Interviewer: The target is 7,8-dihydroneopterin aldolase from Actinomycetota.

Target sequence: MTIELKSLVLFGHHGYLEEERRLGQRFLVDLWVDVDDDATSSDDIDETVDYRHLAGLVREVFAGPERLLLEGLAGEVVDRILERFAAVERVRVRVRKPDVVLDPPVEHAAVIVERARTA

Starting binder sequence: SRIRRRIEELWEEYMKLSLEIYRLDMRLNEAIARAGDDEEILAEIEELREEIEELDEEIHEINAEIVRLKRRLQ

Here is the predicted structure of the unmutated complex.
Amino acid sequence: MTIELKSLVLFGHHGYLEEERRLGQRFLVDLWVDVDDDATSSDDIDETVDYRHLAGLVREVFAGPERLLLEGLAGEVVDRILERFAAVERVRVRVRKPDVVLDPPVEHAAVIVERARTA
Amino acid sequence: SRIRRRIEELWEEYMKLSLEIYRLDMRLNEAIARAGDDEEILAEIEELREEIEELDEEIHEINAEIVRLKRRLQ
Repeated sequence: MTIELKSLVLFGHHGYLEEERRLGQRFLVDLWVDVDDDATSSDDIDETVDYRHLAGLVREVFAGPERLLLEGLAGEVVDRILERFAAVERVRVRVRKPDVVLDPPVEHAAVIVERARTA
Repeated sequence: SRIRRRIEELWEEYMKLSLEIYRLDMRLNEAIARAGDDEEILAEIEELREEIEELDEEIHEINAEIVRLKRRLQ
């Protein structure tokens, strides 16, 4: 089973540029979480991977220490999801900066990190 | 310098616009979650998308101007 969050909206002070860390900008996060079907057989909401808990965890990462690089944010999200939810087998996250200042101009910059649980 | 002051002014406008779009994105996501087939909420969604598009165009212009002015400092 795959749980998807699309376009989770956050505001944060992450970035390589001093202005980005001082002023902040919006981020969009897309998340795909593969869950072991056997682990979801109990109907216990507290033990189930819940998209509200996933959204909260992403929010916690973005509210944490300022990061220079998007892959740091993305890696933290992936690692924390795998650590918190034993039923999760694979996580893919895309962190988008739609307001990025870049030469030449782009619509957005993004990092995609995908990680599977290791045996 | 006058160019450096202008760049800083553009960054301040950037932050204002990015924060405004963030708030509209939040409202858009909330409206989408409520909408179903409700025509009033679907109309609200369209209005929010249009407003976000206008502000996206503005912040893109600011970003391009920051880049142009930085080139002049080199």

Designer: All the structures and outcomes we discuss are predicted by computation, and none is measured in a laboratory.

Interviewer: What happens when the binder takes Tyr22 to Gln and Asn29 to Ile?

Designer: The modelled interface deteriorates sharply. In the binder's first helix, Tyr22 rests against target Val9, Leu10 and Phe11, while Asn29 hydrogen-bonds to the backbone of target Ser7. Glutamine offers less hydrophobic surface, and isoleucine's side chain cannot hydrogen-bond. Either could matter, but the design has no reliable placement, so its contacts are unknown. The starting binder remains our template, the best design so far.

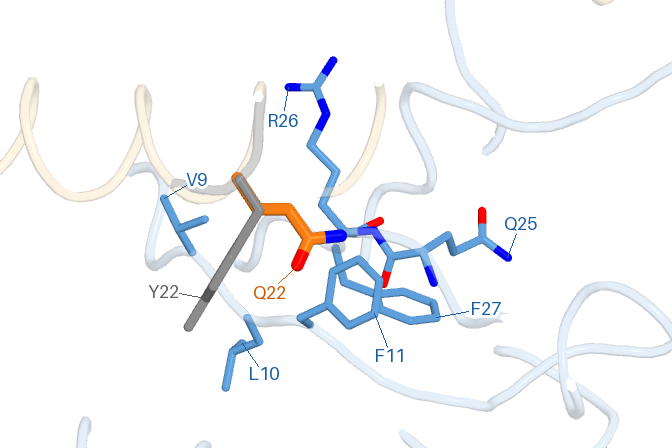
Tyr22 to Gln, overlaid on the template's pose near target Val9, Leu10 and Phe11, with the old side chain gray, the new one orange and target residues blue. Each close-up shows one of several predicted models, with close polar atoms joined by dashes; a bond that most other predictions lack is treated as absent in the text.

Interviewer: What about Glu12 to Arg with Ser18 to Tyr?

Designer: This is expected to be a much weaker binder, and its position is uncertain. The template's Glu12 only grazes the target, but Ser18 hydrogen-bonds to target Asp99 and the Arg26 backbone. A tyrosine ring may be too large for that spot.

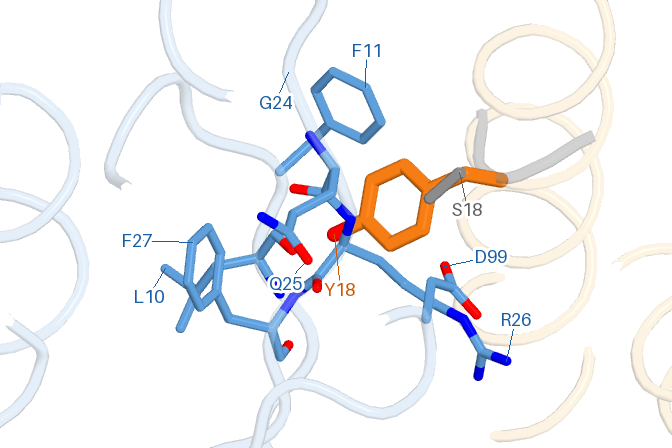
Ser18 to Tyr, overlaid on the template's pose near target Arg26 and Asp99.

Interviewer: And Trp11 to Phe with Ile21 to Leu?

Designer: The pair is predicted to impair binding severely, and no dependable pose emerges. The template's Trp11 spans target Leu17, Glu19, Leu23 and Val101, while Ile21 leans on target Arg26. A smaller ring might cover the broad patch less well, though the replacements aren't separated here.

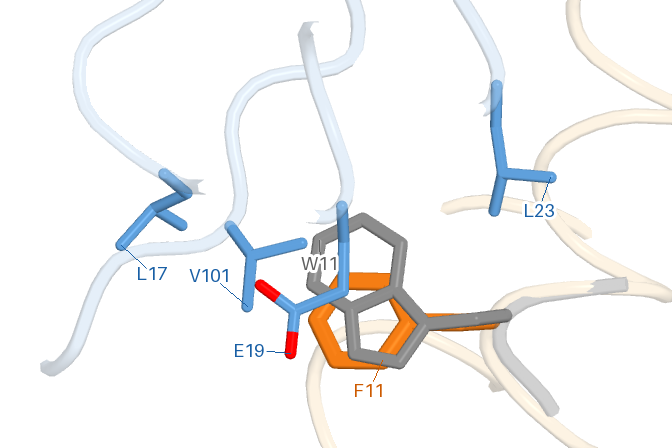
Trp11 to Phe among target Leu17, Glu19, Leu23 and Val101.

Interviewer: How do Asp25 to Met, Met26 to Trp and Ile66 to Met fare?

Designer: They are predicted to be very harmful. Methionine cannot keep Asp25's salt bridge to target Arg26, and tryptophan adds bulk where Met26 just brushes target Val9. In the second helix, Ile66, which touches target Val101, becomes more flexible. Without a settled pose, the cause stays open.

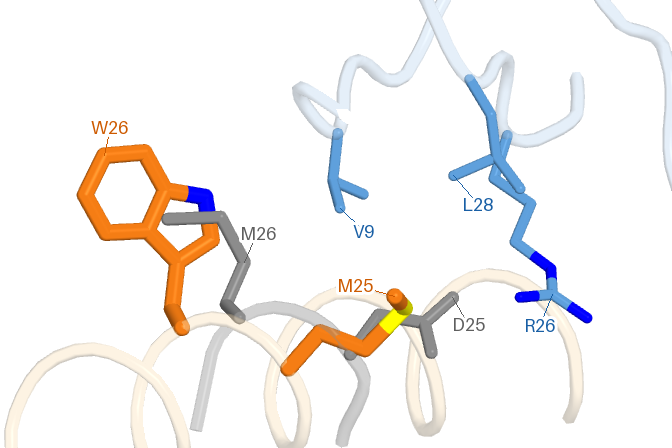
Asp25 to Met and Met26 to Trp near target Val9, Arg26 and Leu28.

Interviewer: What comes of Ile66 to Val and Arg71 to Asn?

Designer: Predicted binding is greatly impaired, with no clear docking position. Valine offers target Val101 one carbon fewer, and neutral asparagine cannot reproduce Arg71's salt bridge to target Asp103. Together they may loosen the second helix's hold on that loop.

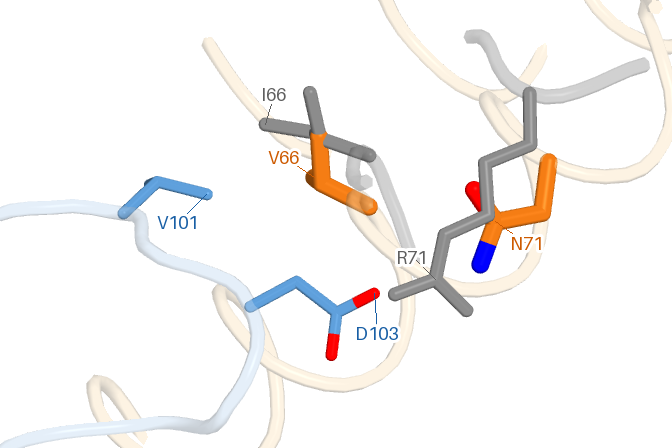
Arg71 to Asn and Ile66 to Val beside target Val101 and Asp103.

Interviewer: Suppose the replacements are Tyr22 to Gln, Asp25 to Gly and Ile66 to Leu?

Designer: The modelled interface deteriorates badly, and the new contacts can't be trusted. The binder gives up both its ring against target Phe11 and a charge facing target Arg26, and changes shape beside target Val101. Glycine also tends to destabilize helices.

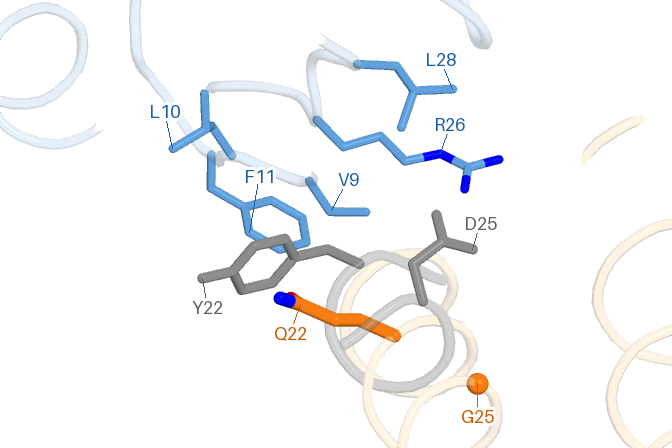
Tyr22 to Gln and Asp25 to Gly near target Val9, Phe11 and Arg26.

Interviewer: And Tyr22 to Met with Val67 to Asn?

Designer: A far weaker binder is expected, with its placement unresolved. Methionine is hydrophobic but may not match a flat ring against the target's strand. Asparagine adds polarity where binder Val67 meets target Asp103, which could also contribute.

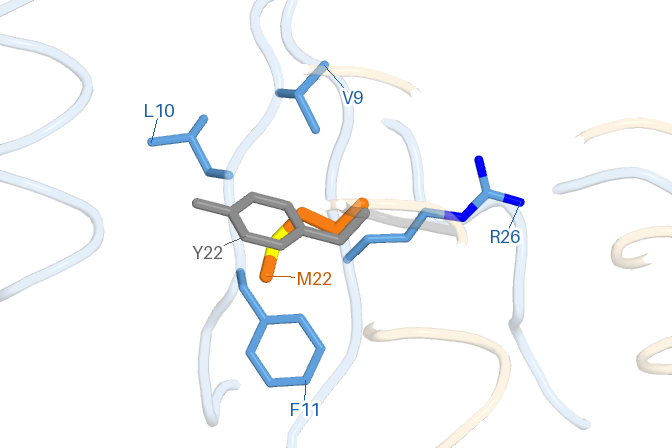
Tyr22 to Met, overlaid on the template's pose by target Val9, Leu10 and Phe11.

Interviewer: What do Ser18 to Asp, Asn29 to Tyr and Asn63 to Phe do?

Designer: They are predicted to impair binding heavily. No convincing pose appears, but in the template's arrangement, aspartate would face the like charge of target Asp99. Phenylalanine would also forfeit Asn63's hydrogen bonds to the target backbone at Asp99 and Val100.

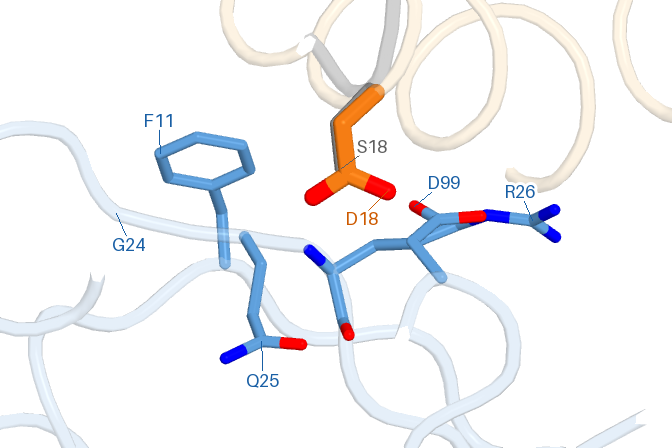
Ser18 to Asp, overlaid on the template's pose by target Arg26 and Asp99.

Interviewer: How about Ile21 to His and Tyr22 to His?

Designer: That combination is predicted to be highly harmful and leaves the pose in doubt. Polar histidines may be poor substitutes for isoleucine's packing against target Arg26 and tyrosine's cover of the hydrophobic strand.

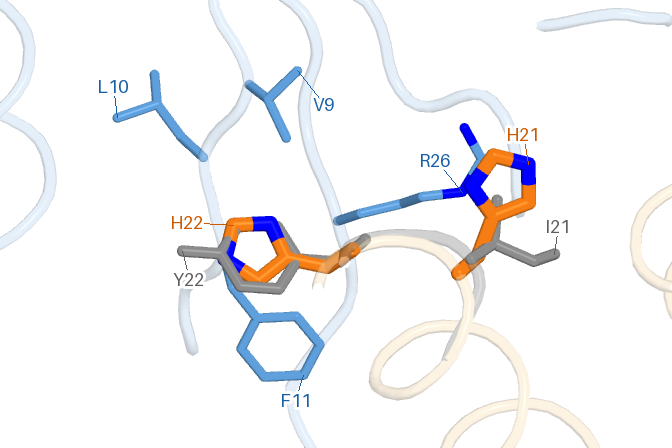
Tyr22 to His and Ile21 to His near target Val9, Phe11 and Arg26.

Interviewer: What happens with Met15 to Arg and Leu19 to Met?

Designer: The modelled interface improves, and this design becomes the template. Both first-helix positions keep their partners: Arg15 lies against target Leu23, and Met19 against target Phe11. Arginine's carbon chain can pack much as methionine does, and sulfur often sits well beside aromatic rings. Elsewhere, binder His60 gains a hydrogen bond to the backbone of target Pro98, while Glu8 loses its salt bridge to target Arg22. These contacts don't clearly explain the gain.

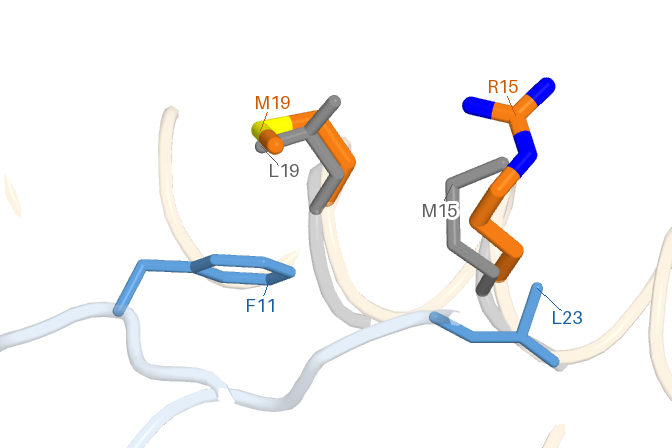
Met15 to Arg and Leu19 to Met beside target Leu23 and Phe11.

Interviewer: On that template, what about Asp25 to Tyr, Asn29 to Tyr and Asp56 to Glu?

Designer: It is expected to be a weaker binder, so the template stays. Both tyrosines contact target Val9, and Tyr29 keeps the bond to the target's Ser7 backbone. On the second helix, Glu56 retains a salt bridge to target Arg26 and no longer crowds the like charge of target Asp99. But position 25 loses its own bridge to that arginine, which may outweigh the added packing.

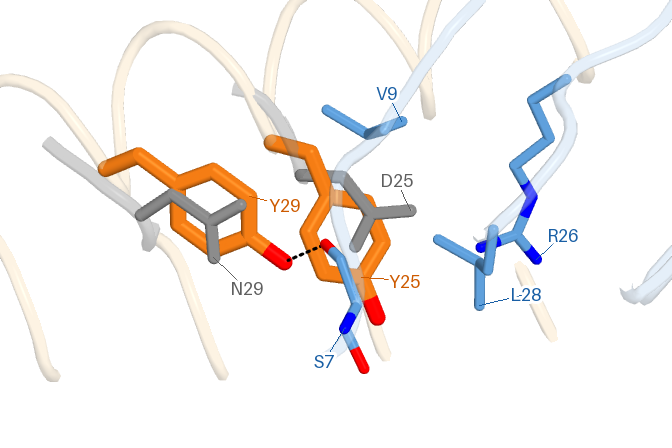
Asp25 to Tyr and Asn29 to Tyr near target Ser7, Val9 and Arg26.

Interviewer: And Asn29 to Ser, Asp56 to Phe and Ile59 to Asn?

Designer: The modelled interface deteriorates greatly, leaving no credible arrangement. Phenylalanine removes a charge partner for target Arg26, serine may fall short of target Ser7, and asparagine may not reproduce Ile59's packing against target Asp99.

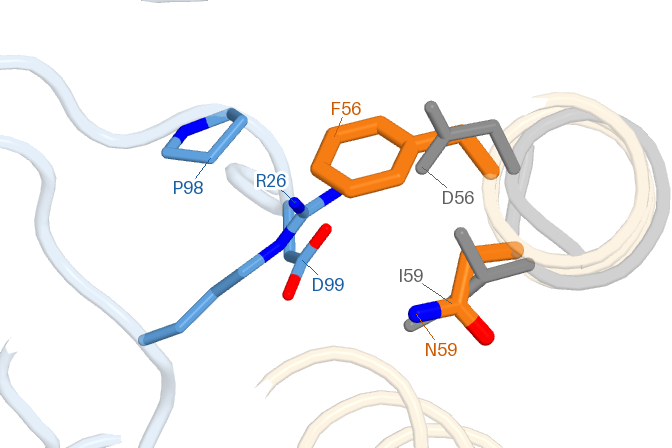
Asp56 to Phe and Ile59 to Asn, overlaid on the template's pose near target Arg26, Pro98 and Asp99.

Interviewer: What follows from Trp11 to Phe, Asn63 to Ser and Arg71 to Gly?

Designer: They are predicted to be very harmful. All three shrink side chains that touch the target loop running from Asp99 to Asp103. Several supports probably weaken at once, though the pose is too uncertain to show it.

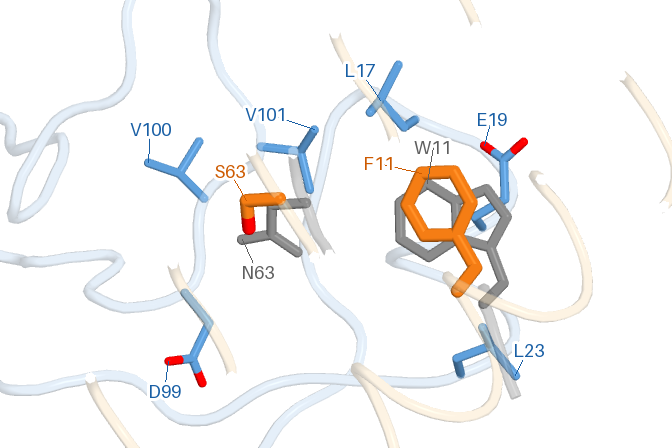
Trp11 to Phe and Asn63 to Ser near target Leu23, Asp99 and Val101.

Interviewer: How about Trp11 to Arg, Asp25 to Ile and Asn63 to Lys?

Designer: This is expected to be a far weaker binder, and its pose shifts. Arg11 forms a salt bridge with target Glu19, Arg15 pairs with target Glu19 and Glu20, and Lys63 bonds to the target backbone at Pro98 and Val100. Yet tryptophan's broad packing disappears, as do Asp25's salt bridge, Asn29's hydrogen bond and Ile59's contact with target Asp99. The new charge pairs apparently don't repay those losses.

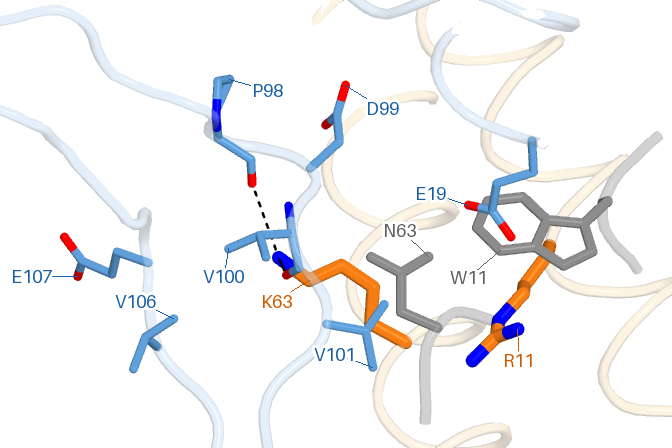
Asn63 to Lys and Trp11 to Arg near target Glu19, Pro98 and Val100.

Interviewer: And Ser18 to Arg, Asp25 to Lys and Ile59 to Leu?

Designer: The set is predicted to impair binding severely, and I can only reason from the template's contacts. Arginine may overfill serine's site, lysine puts a positive charge opposite target Arg26, and leucine alters the shape next to target Asp99.

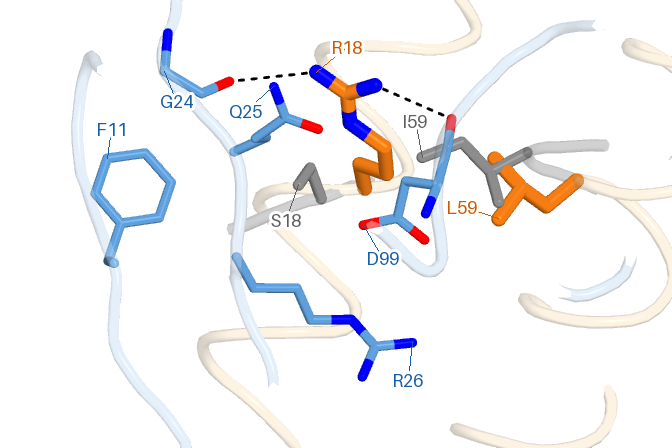
Ser18 to Arg and Ile59 to Leu near target Gln25, Arg26 and Asp99.

Interviewer: What do Ile21 to Leu and Met26 to Leu give?

Designer: They are predicted to be helpful, and both enter the template. Leu21 keeps the contact with target Arg26, although binder Tyr22 loses its contact there. Leu26 sits against target Val9, which methionine scarcely reaches, so a closer hydrophobic fit is a plausible reason. The result also points to Trp11 to Phe as the likelier problem in its earlier pairing with Ile21 to Leu, though the templates differ.

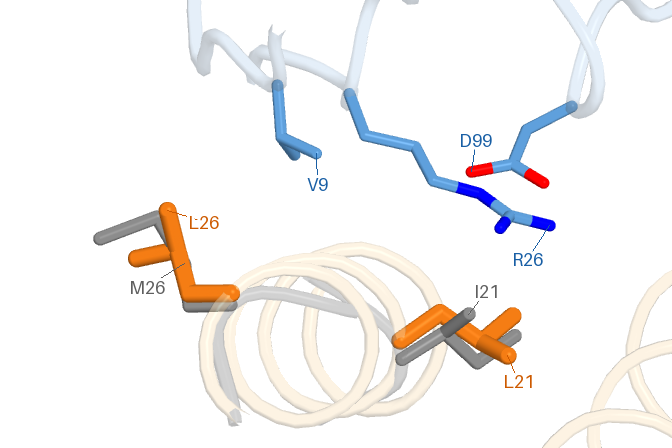
Ile21 to Leu and Met26 to Leu beside target Val9 and Arg26.

Interviewer: What about Glu12 to Ile, Tyr14 to Arg and His60 to Arg?

Designer: Together they are predicted to improve binding, making this the new template. Arg14 preserves tyrosine's hydrogen bonds to target Gln25 and the Asp99 backbone, and still lies against target Asp99 and Val101. Arg60 trades histidine's bonds to the target backbone at Pro98 and Glu107 for contact with target Pro105. Ile12 just skims target Leu23, whereas Glu12 has no consistent partner.

Binder Trp11, Ala64 and Val67 also gain contacts with target Glu20, Asp103 and Val101, respectively. A more positive binder may suit this acidic area, but no single replacement can take the credit.

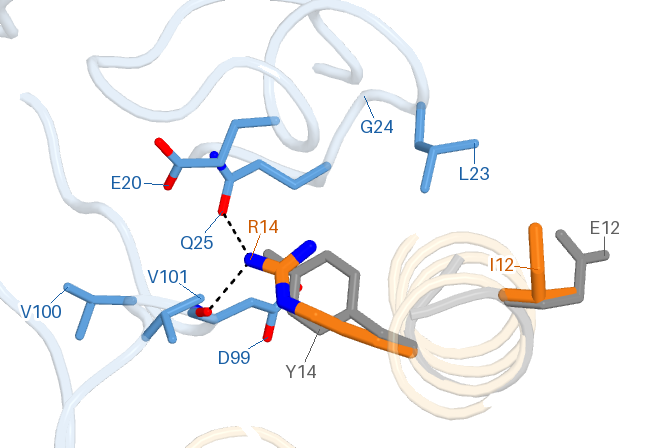
Tyr14 to Arg and Glu12 to Ile near target Leu23, Gln25, Asp99 and Val101.

Interviewer: How do Trp11 to Arg, Ala64 to Gly and Ile66 to Val fare?

Designer: The modelled interface deteriorates steeply. Arg11 pairs with target Glu19 but abandons the rest of tryptophan's patch. Gly64 loses the contact with target Asp103, and Val66 hardly reaches target Val101. Binder Arg14's hydrogen bonds and Leu26's packing also go, suggesting that the disruption spreads along the interface.

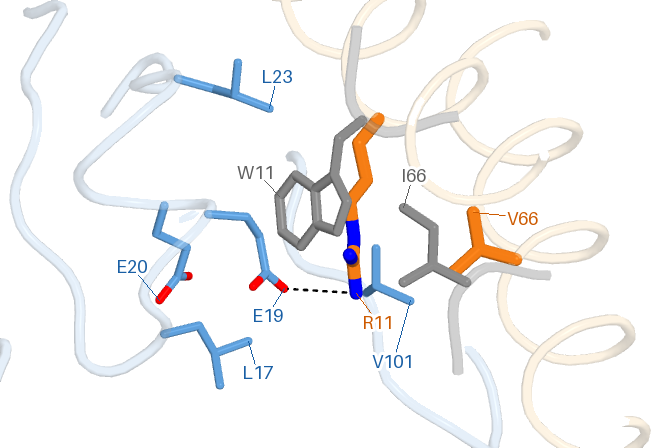
Trp11 to Arg and Ile66 to Val near target Glu19, Leu23 and Val101.

Interviewer: And Trp11 to Val, Leu21 to Asp and Asn63 to Tyr?

Designer: A much weaker binder is expected, with no reliable pose. Valine has little of tryptophan's reach, and tyrosine may not fit where asparagine bonds to the target loop. Aspartate could in principle pair with target Arg26, but it sacrifices leucine's hydrophobic surface.

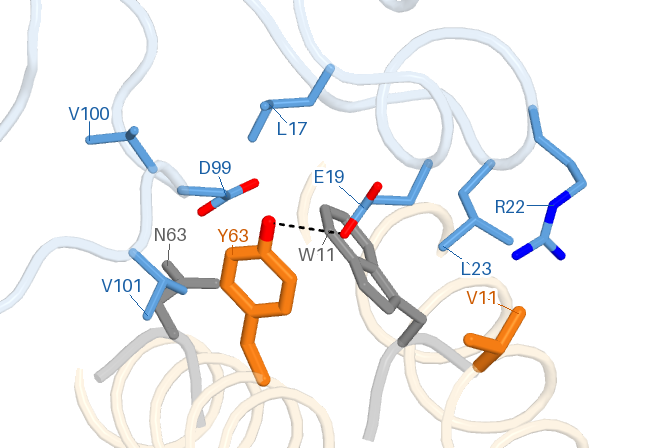
Asn63 to Tyr and Trp11 to Val near target Leu17, Leu23, Asp99 and Val101.

Interviewer: Which design is best overall?

Designer: The one combining Glu12 to Ile, Tyr14 to Arg, Met15 to Arg, Leu19 to Met, Ile21 to Leu, Met26 to Leu and His60 to Arg. It is expected to be a much stronger binder than the start, and its interface is confidently predicted.

Final sequence: SRIRRRIEELWIERRKLSMELYRLDLRLNEAIARAGDDEEILAEIEELREEIEELDEEIREINAEIVRLKRRLQ

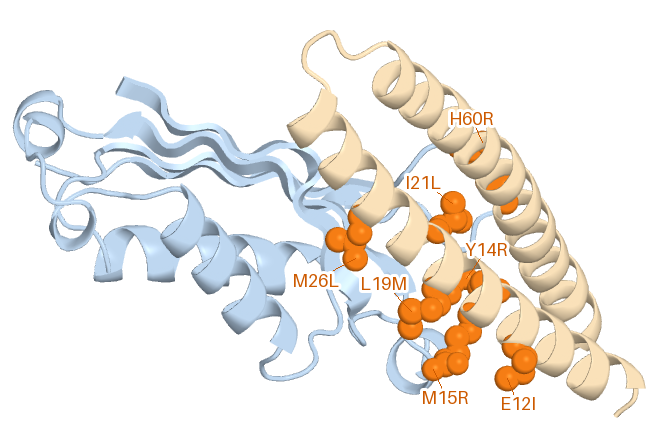
The whole final complex, with the target pale blue, the binder pale orange and side chains that differ from the start as orange spheres.

Interviewer: So what does this target want from a binder?

Designer: The replacements come in groups, so individual preferences are inferences. On the first helix, the predictions favor large rings: Trp11 across target Leu17, Leu23 and Val101, and Tyr22 on the target strand from Val9 to Phe11, flanked by hydrophobic Met19 and Leu26. Around target Arg26, they favor small, polar Ser18, nonpolar Leu21 and acidic Asp25 and Asp56. Binder Asn29 and Asn63 supply hydrogen bonds to the target backbone.

Along the target loop from Asp99 to Pro105, they favor packing from binder Ile59, Ala64, Ile66 and Val67, with arginines at 14 and 60, and at 68 and 71 for salt bridges to target Asp103. They argue against replacing either large ring, putting bulk or charge at binder position 18, removing the acids facing target Arg26, or trimming the side chains that hold the loop.